# Substitutions in a nanobody against a RelE/ParE family toxin

The target was a type II toxin-antitoxin system RelE/ParE family toxin from Pseudomonadota.

Target sequence: MPSVIVTQSARADLVRLREFLLEHSTQAANRFGRTLADVLDALAVNPRLGRPVESVVGLHRLVIPFGAAGYVLHYRYITDADGLFVLTIRHSREQGD

Starting nanobody, numbered sequentially along the chain: QVQLVESGGGSVQAGGSLRLSCAASGSTSRISARGWYRQAPGKQRELVAAIYNSGLALYADFVKGRFTISRDNAKNTVYLQMNSLKPEDTAVYYCKARVSITGNRRNTADYWGQGTQVTVSS

Co-folded model of the target and the binder:
């Protein structure tokens, strides 16, 4: 199983997303935390789960269902190091996909 | 110990549907995730779908909306609804359960069912 690393950029995304959810529903924010933990476990077990993005070697895109919309997670899987790096997490309605 | 029993496989023509079931028994309280994998002759076993205790469902890219994983916790059963089946979906489908050993993600065990054959003819 690869080491799963949440980068500084992804941690900043998580703080922002959690703060937004907390402003609307504490229950939604808590469910988001559990969902993210499950996503990280899923990636540790199945590092190629996300769709490959042709522009960058090892870059993958994973859609995470959550409520009516969801989130898009980008990660890079580095097979030589057996490492998986979560790069960004964005709400599905955010610009820049 | 966890035992998994798959059912619902069979033969169907292209475009058809099948529903697979996987009943879990034994020490099921610590199952953290359940999933479906498939293996065609001469190929490696590959993930089809997984479902987590949070309700998160994740799918391999090739599924693309054709399959749906769901669960009935009262029956300790997960399902795979397979629609719009193609000949390339022909494989043995295996149920997998991941069991979390107290408080540590690295202390897990995987249990597999016996497999159920799915055959899709043109």
């Amino acid at each position: 199983m690869p080491s799963v690393i949440v980068t500084q950029s992804a941690r900043a995304d998580l703080v922002r997303l959690r703060e937004f959810l907390l402003e609307h529903s504490t229950q939604a924010a808590n469910r988001f935390g559990r969902t993210l933990a499950d996503v990280l476990d899923a990636l540790a077990v199945n590092p190629r789960l996300g769709r490959p993005v042709e522009s960058v070697v090892g870059l993958h895109r994973l859609v995470i269902p959550f409520g009516a919309a969801g989130y898009v997670l980008h990660y890079r899987y580095i097979t030589d190091a057996d490492g998986l790096f979560v790069l960004t997490i964005r709400h599905s309605r955010e610009q820049g996909d | 110990q966890v035992q998994l029993v798959e059912s619902g496989g069979g033969s169907v023509q292209a475009g058809g549907s099948l529903r697979l079931s996987c009943a879990a028994s034994g020490s099921t309280s610590r199952i953290s995730a359940r999933g479906w994998y498939r293996q065609a002759p001469g190929k490696q076993r590959e993930l089809v779908a997984a479902i987590y205790n949070s309700g998160l469902a994740l799918y391999a890219d090739f599924v693309k909306g054709r399959f749906t994983i769901s669960r009935d916790n009262a029956k300790n059963t997960v399902y795979l609804q397979m629609n719009s089946l193609k000949p390339e979906d022909t494989a043995v489908y295996y149920c997998k359960a991941r069991v979390s050993i107290t408080g540590n993600r690295r202390n897990t065990a995987d249990y597999w069912g016996q497999g159920t054959q799915v055959t899709v003819s043109s």

All structures and outcomes here were computed by structure prediction, and none was measured in an assay.

## Leu56Met + Ala57Leu

There was reason to expect that Leu56Met + Ala57Leu made binding much weaker. In CDR2, Leu56 had rested against Thr35, Asp38 and Val39 on a target helix, while Ala57 grazed the target's Pro65. The candidate could not be placed reliably, leaving it unclear whether the flexible methionine or the bulkier leucine was responsible.

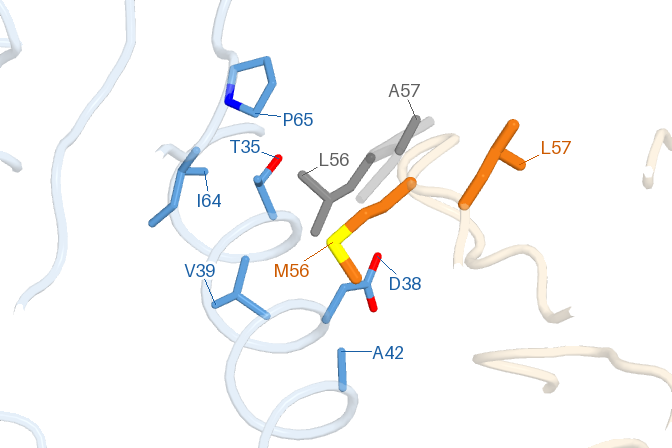
Leu56Met + Ala57Leu near target Thr35, Asp38, Val39 and Pro65, with old side chains gray, new ones orange and target residues blue. Dashes in these pictures mark polar contacts in a single prediction; some don't hold up in repeat predictions, and the text doesn't count them.

## Arg98Gln

On this prediction, Arg98Gln would make binding stronger. Arg98, in CDR3, had brushed the target's Met1 and Val45, and glutamine kept only the touch on Val45. Elsewhere, the binder's framework Asp61 gained a salt bridge to target Arg51. A smaller, neutral side chain may have suited these nonpolar neighbors better. The candidate became the running best.

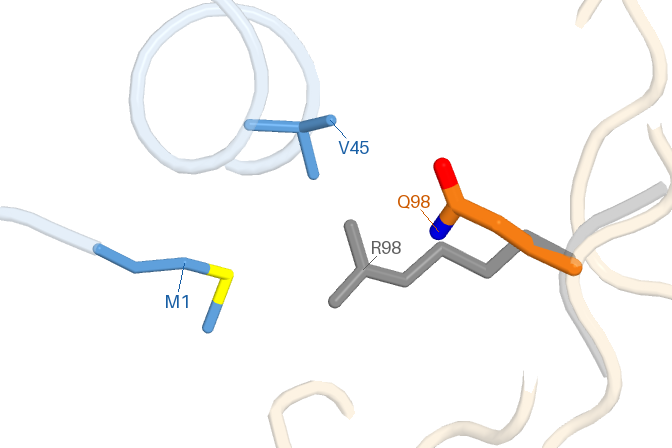
Arg98Gln beside target Met1 and Val45.

## Ala57Leu + Arg105Lys

Once Ala57Leu + Arg105Lys was made, the modelled interaction was undermined. Leu57, like alanine, only grazed target Pro65. In CDR3, Arg105 had lain against the target's Ala37 and Asp41 and formed salt bridges with Asp38 and Asp41, whereas lysine held no lasting contact. New hydrogen bonds from binder Tyr52 and Gln98 to Asp41 did not compensate. Charge alone seemed insufficient, perhaps because arginine's broad guanidinium spans neighboring carboxylates more easily, though Leu57 may have contributed.

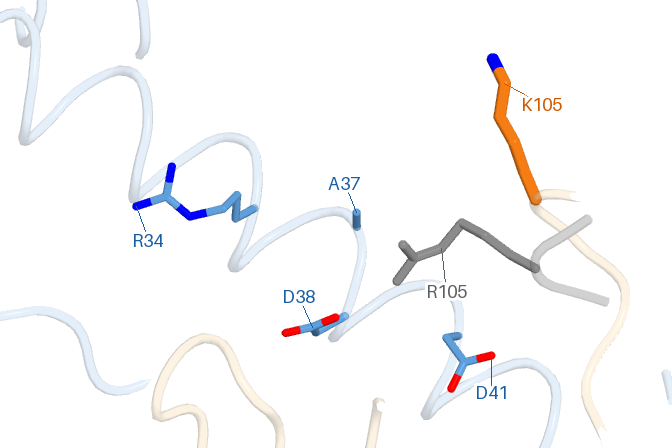
Arg105Lys near target Ala37, Asp38 and Asp41.

## Ser54Glu

Carrying Ser54Glu, the binder was predicted to bind far worse than the running best. Ser54, in CDR2, had sat against target Arg34 and hydrogen-bonded to Asp38 through both side chain and backbone. Glutamate gained a salt bridge to Arg34 but lost those bonds. The trade probably failed because it replaced a small donor with a negative charge beside an aspartate.

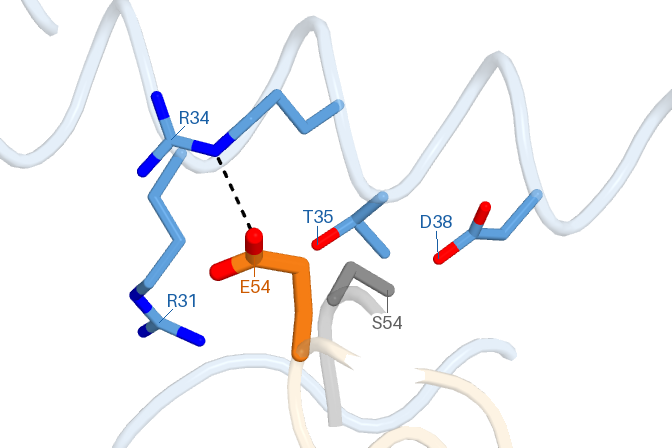
Ser54Glu near target Arg34 and Asp38.

## Tyr52Ala + Gln98Leu

Much weaker binding was expected from Tyr52Ala + Gln98Leu, for which no dependable pose emerged. The ring of Tyr52, in CDR2, had covered the target's Asp38 and Ala42, while Gln98 only skimmed its Val45. Losing the ring was the likelier cause, but the substitutions were not separated.

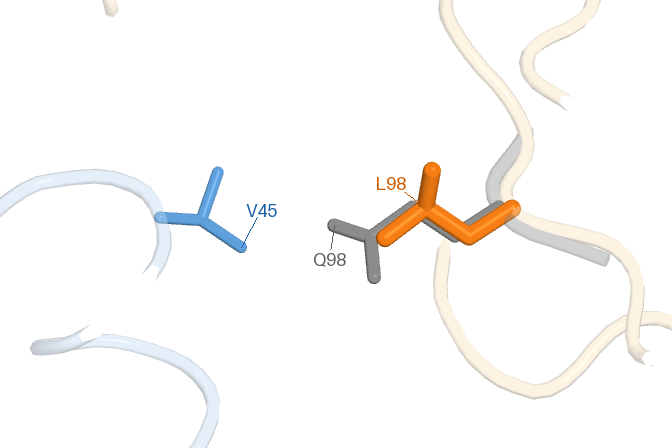
Gln98Leu beside target Val45, with the variant laid onto the earlier pose.

## Ser100Arg + Gly103Ser

On this prediction, Ser100Arg + Gly103Ser would strengthen binding. Neither CDR3 position had made a persistent contact. Arg100 now just reached target Asp41, while Ser103 still engaged nothing steadily. Extra positive charge near the acidic helix may have helped, as might a stiffer loop without glycine, but neither could take the credit alone. Both were carried forward.

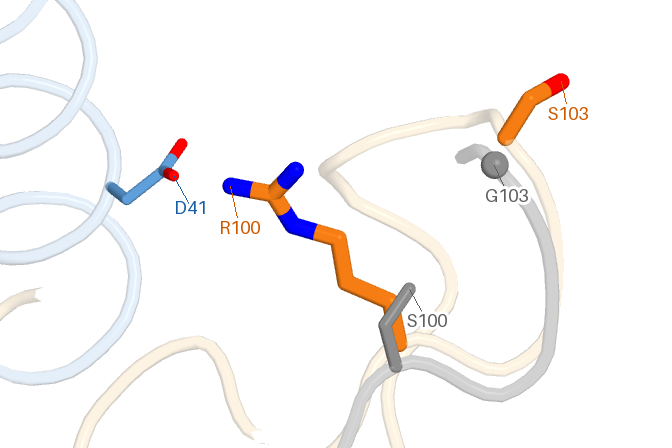
Ser100Arg + Gly103Ser with target Asp41.

## Arg100Ser + Arg105Tyr

With Arg100Ser + Arg105Tyr, the computed interaction was severely undermined. Restoring serine removed the light touch on target Asp41, and Tyr105 leaned on Asp41 without arginine's salt bridges. Binder Tyr52 gained packing and a hydrogen bond with Asp41, and a hydrogen bond to the target's Ala42 backbone. These apparently could not replace the positive charges facing the aspartates.

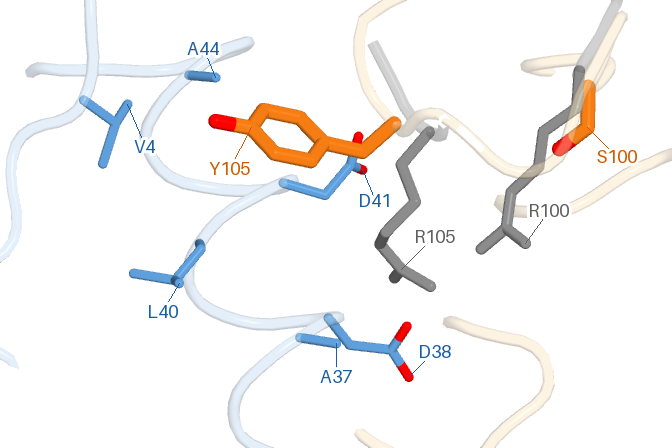
Arg100Ser + Arg105Tyr near target Ala37, Asp38 and Asp41.

## Ser54Ala + Ala57Phe

Carrying Ser54Ala + Ala57Phe, the nanobody was predicted to bind much worse, and its placement was uncertain. Alanine lacked the hydroxyl that had bonded to target Asp38, and phenylalanine put a large ring where a methyl had grazed target Pro65. Either could have unsettled CDR2.

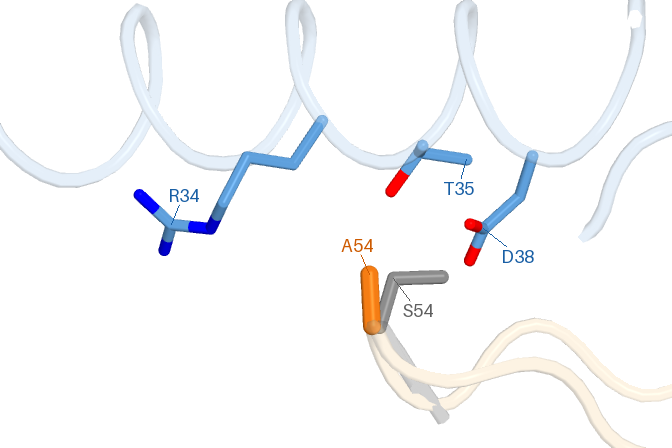
Ser54Ala near target Arg34, Thr35 and Asp38.

## Ala109Val

There was reason to expect that Ala109Val made binding neither stronger nor weaker. Neither side chain at this CDR3 position contacted the target consistently, so the added bulk presumably had nothing to act on. The running best kept alanine.

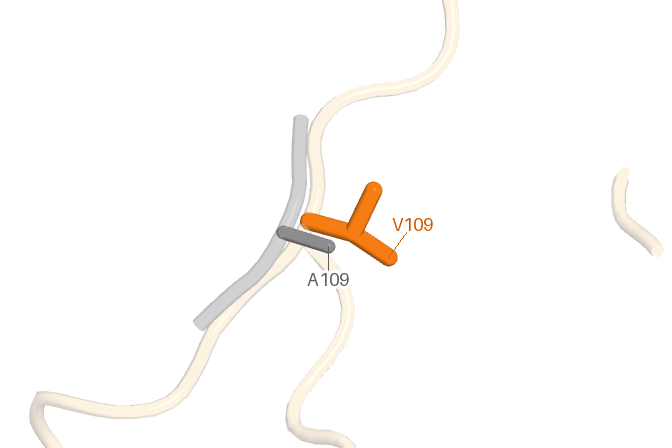
Ala109Val, with no target residue close enough to be drawn.

## Leu58Thr + Arg105Met

By prediction, Leu58Thr + Arg105Met would weaken binding greatly. Leu58, in CDR2, had nestled against Leu49 in a target loop. Threonine was shorter and more polar, and methionine could not reproduce arginine's salt bridges to target Asp38 and Asp41. With no credible pose, the blame could not be divided.

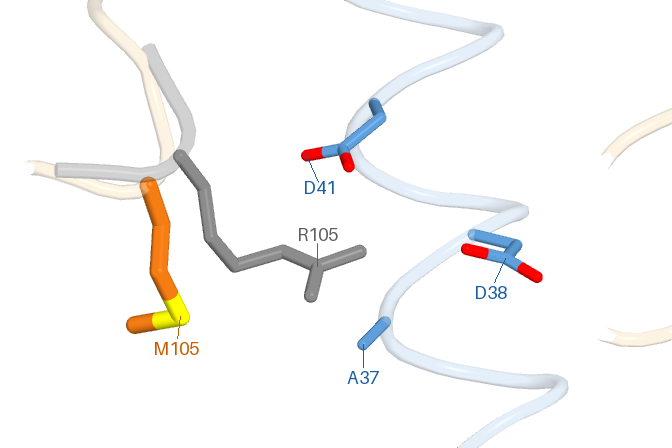
Arg105Met near target Ala37, Asp38 and Asp41, with the variant laid onto the earlier pose.

## Gln98Met + Arg105Pro

Once Gln98Met + Arg105Pro was made, the modelled interaction suffered badly. Met98 settled against target Val45 more fully than glutamine had, but Pro105 lost the salt bridges and only brushed target Asp41. That loss, perhaps with proline's constraint on the loop, probably outweighed any hydrophobic gain.

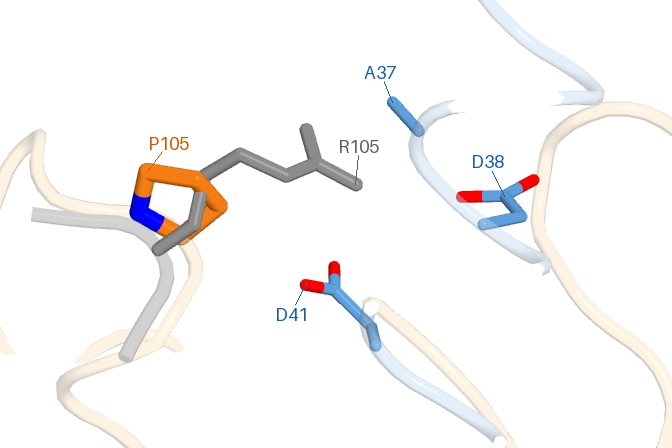
Arg105Pro near target Ala37, Asp38 and Asp41.

## Tyr52Ser + Gln98Val

With Tyr52Ser + Gln98Val, the binder was expected to bind far worse than the running best. Serine kept a hydroxyl but lacked the ring that had covered target Asp38 and Ala42, while valine shortened a residue marginally touching target Val45. The prediction settled on no clear arrangement, so new contacts could not be read.

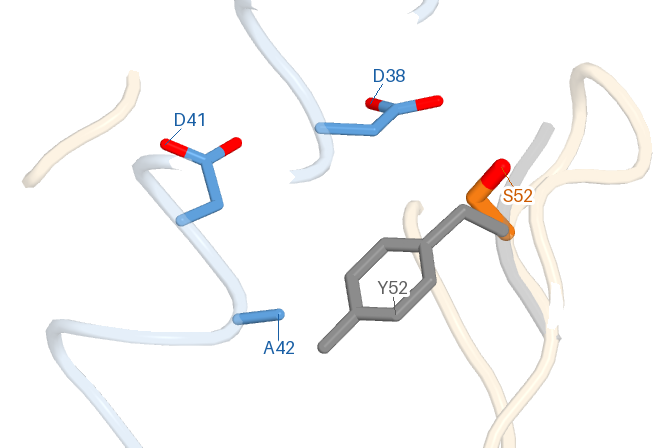
Tyr52Ser near target Asp38, Asp41 and Ala42, with the variant laid onto the earlier pose.

## Tyr52Ser + Ala57Thr

There was reason to expect much weaker binding from Tyr52Ser + Ala57Thr. The nanobody adopted a different pose, with Ser52 against the target's Asp41 and Val45, and Thr57 grazing Val45 instead of Pro65. The shift suggested that the tyrosine helped hold CDR2 in register along the helix, although threonine may also have played a part.

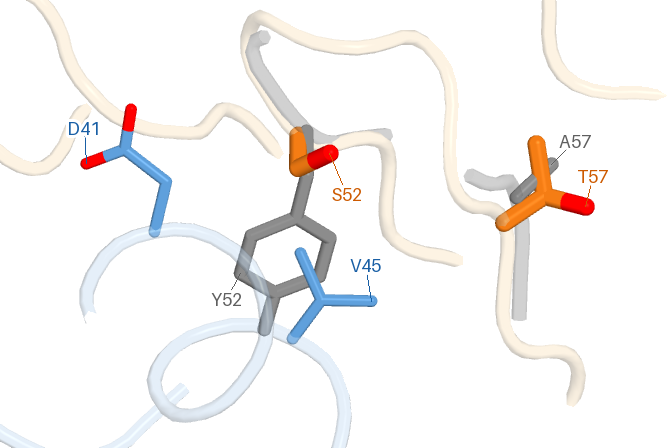
Tyr52Ser + Ala57Thr near target Asp41 and Val45, with the old binder laid onto the new pose.

## Tyr52Trp

On this prediction, Tyr52Trp would make binding far weaker. Tryptophan still covered target Asp38 and Ala42, but target Asn46 lost its hydrogen bond with framework Tyr37 and its packing against framework Leu47. The larger ring may have nudged the binder's framework away from the target.

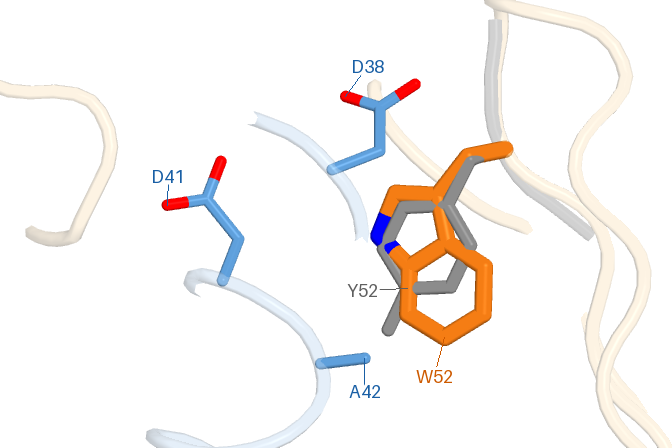
Tyr52Trp against target Asp38, Asp41 and Ala42.

## Tyr52His + Leu56Phe

After Tyr52His + Leu56Phe, the computed interaction was heavily undermined, and no trustworthy pose remained. Histidine offered a smaller, more polar ring to target Asp38 and Ala42, while phenylalanine added rigid bulk by target Thr35, Asp38 and Val39. Either might have spoiled the fit to the helix.

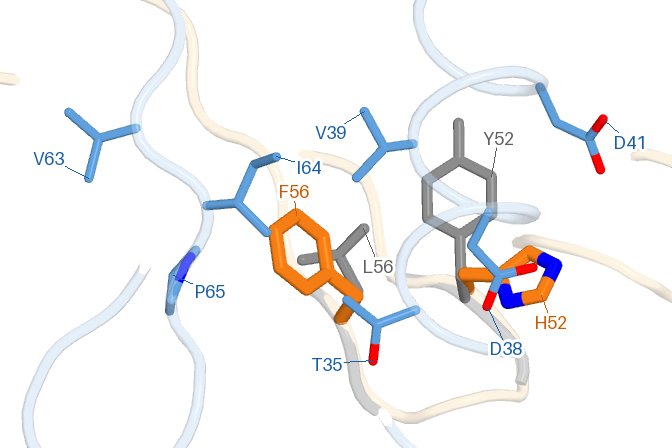
Tyr52His + Leu56Phe near target Thr35, Asp38 and Val39, with the variant laid onto the earlier pose.

## Tyr52Asn + Ser54Asn

Carrying Tyr52Asn + Ser54Asn, the binder was predicted to bind much worse and could not be positioned with confidence. Both original residues had engaged target Asp38, one by packing and the other by hydrogen bonding. The amides presumably failed to reproduce the ring's surface, the hydroxyl's short reach, or both.

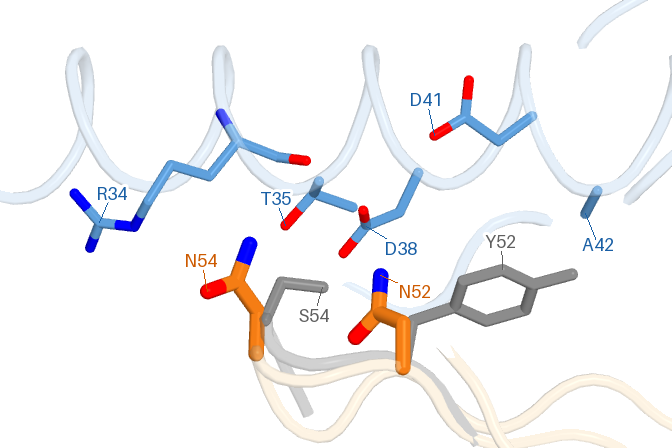
Tyr52Asn + Ser54Asn near target Arg34, Asp38 and Ala42, with the variant laid onto the earlier pose.

## Arg105Phe

Far weaker binding was expected from Arg105Phe. The ring rested on target Asp41, but the salt bridges to Asp38 and Asp41 and the packing on Ala37 were gone. As a lone substitution, this was the clearest evidence that arginine mattered here, probably because a nonpolar ring cannot satisfy carboxylates.

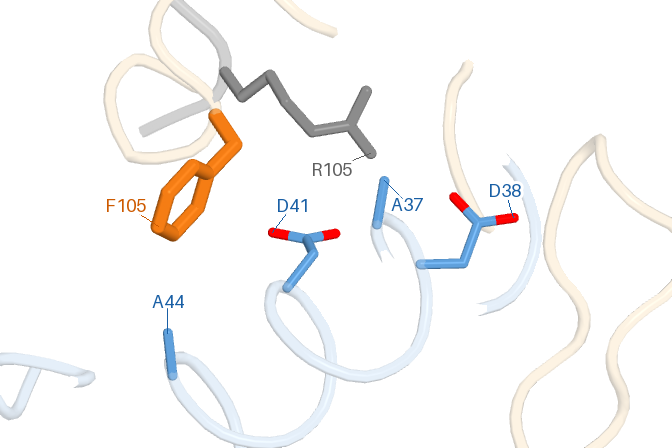
Arg105Phe near target Ala37, Asp38 and Asp41.

## Tyr52Phe + Leu58Phe

By prediction, Tyr52Phe + Leu58Phe would sharply weaken binding, and the pose was unresolved. The first substitution only removed the hydroxyl from the ring over target Asp38 and Ala42, while the second enlarged the residue against target Leu49. Crowding was plausible, but a need for the hydroxyl could not be excluded.

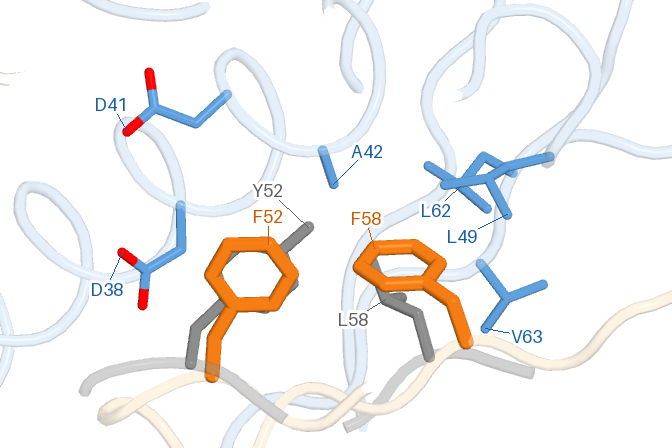
Tyr52Phe + Leu58Phe near target Asp38, Ala42 and Leu49.

## Leu58Val + Ile101Leu

Once Leu58Val + Ile101Leu was made, the modelled interaction was strengthened. Val58 kept the hydrophobic contact with target Leu49, and CDR3 position 101 made no stable contact before or after. Framework Tyr37 lost its hydrogen bond to target Asn46, which was evidently dispensable here. The contacts did not explain the gain, and both substitutions were kept.

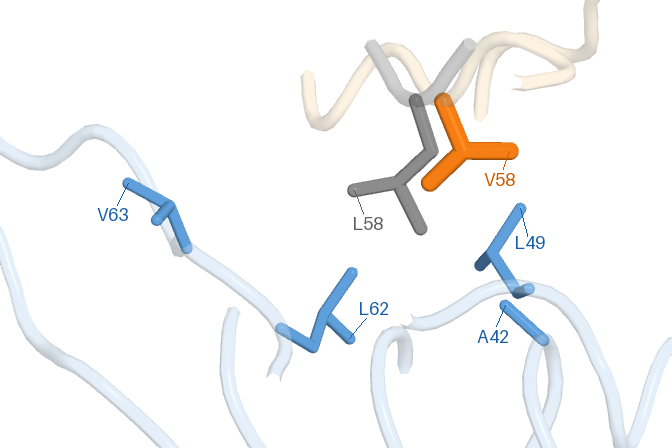
Leu58Val near target Ala42, Leu49, Leu62 and Val63.

## The final design

The overall best carried Leu58Val + Arg98Gln + Ser100Arg + Ile101Leu + Gly103Ser. It was predicted to bind far better than the starting nanobody, with a confidently modelled interface.

Final sequence: QVQLVESGGGSVQAGGSLRLSCAASGSTSRISARGWYRQAPGKQRELVAAIYNSGLAVYADFVKGRFTISRDNAKNTVYLQMNSLKPEDTAVYYCKAQVRLTSNRRNTADYWGQGTQVTVSS

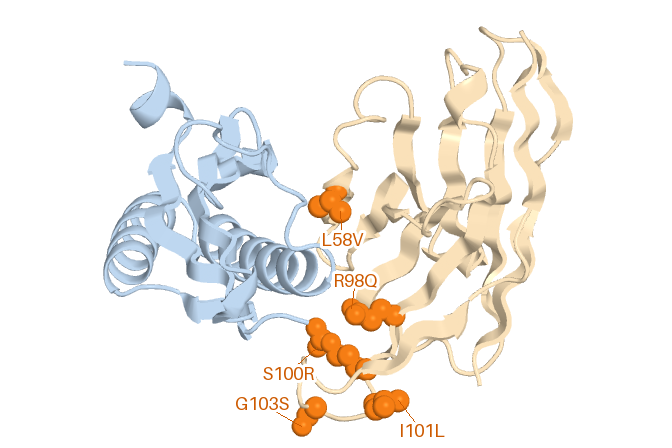
The final complex, with the target pale blue, the binder pale orange and side chains that differ from the start as orange spheres.

## What the predictions favored

The predictions favored a binder built around the target helix bearing Asp38 and Asp41. Binder position 105 wanted arginine to bridge both aspartates, position 54 a small hydrogen-bond donor, serine, for Asp38, and position 52 tyrosine over Asp38 and Ala42. Lone changes to Phe105, Glu54 or Trp52 were each very costly, and every paired change involving these positions also lost.

Around that core, the predictions favored aliphatic side chains, with binder Leu56 against target Asp38 and Val39, and Val58 against target Leu49. In the framework, Leu47 rested on target Asn46 and Asp61 paired with target Arg51, though neither was varied. Neutral glutamine was preferred to arginine at binder position 98, and Arg100 with Ser103 helped as a pair.

The main things to avoid were removing the binder's Arg105, placing an acid near target Asp38, and resizing its Tyr52. Extra bulk at binder positions 56 to 58 also looked unfavorable, although it was only tested in combinations.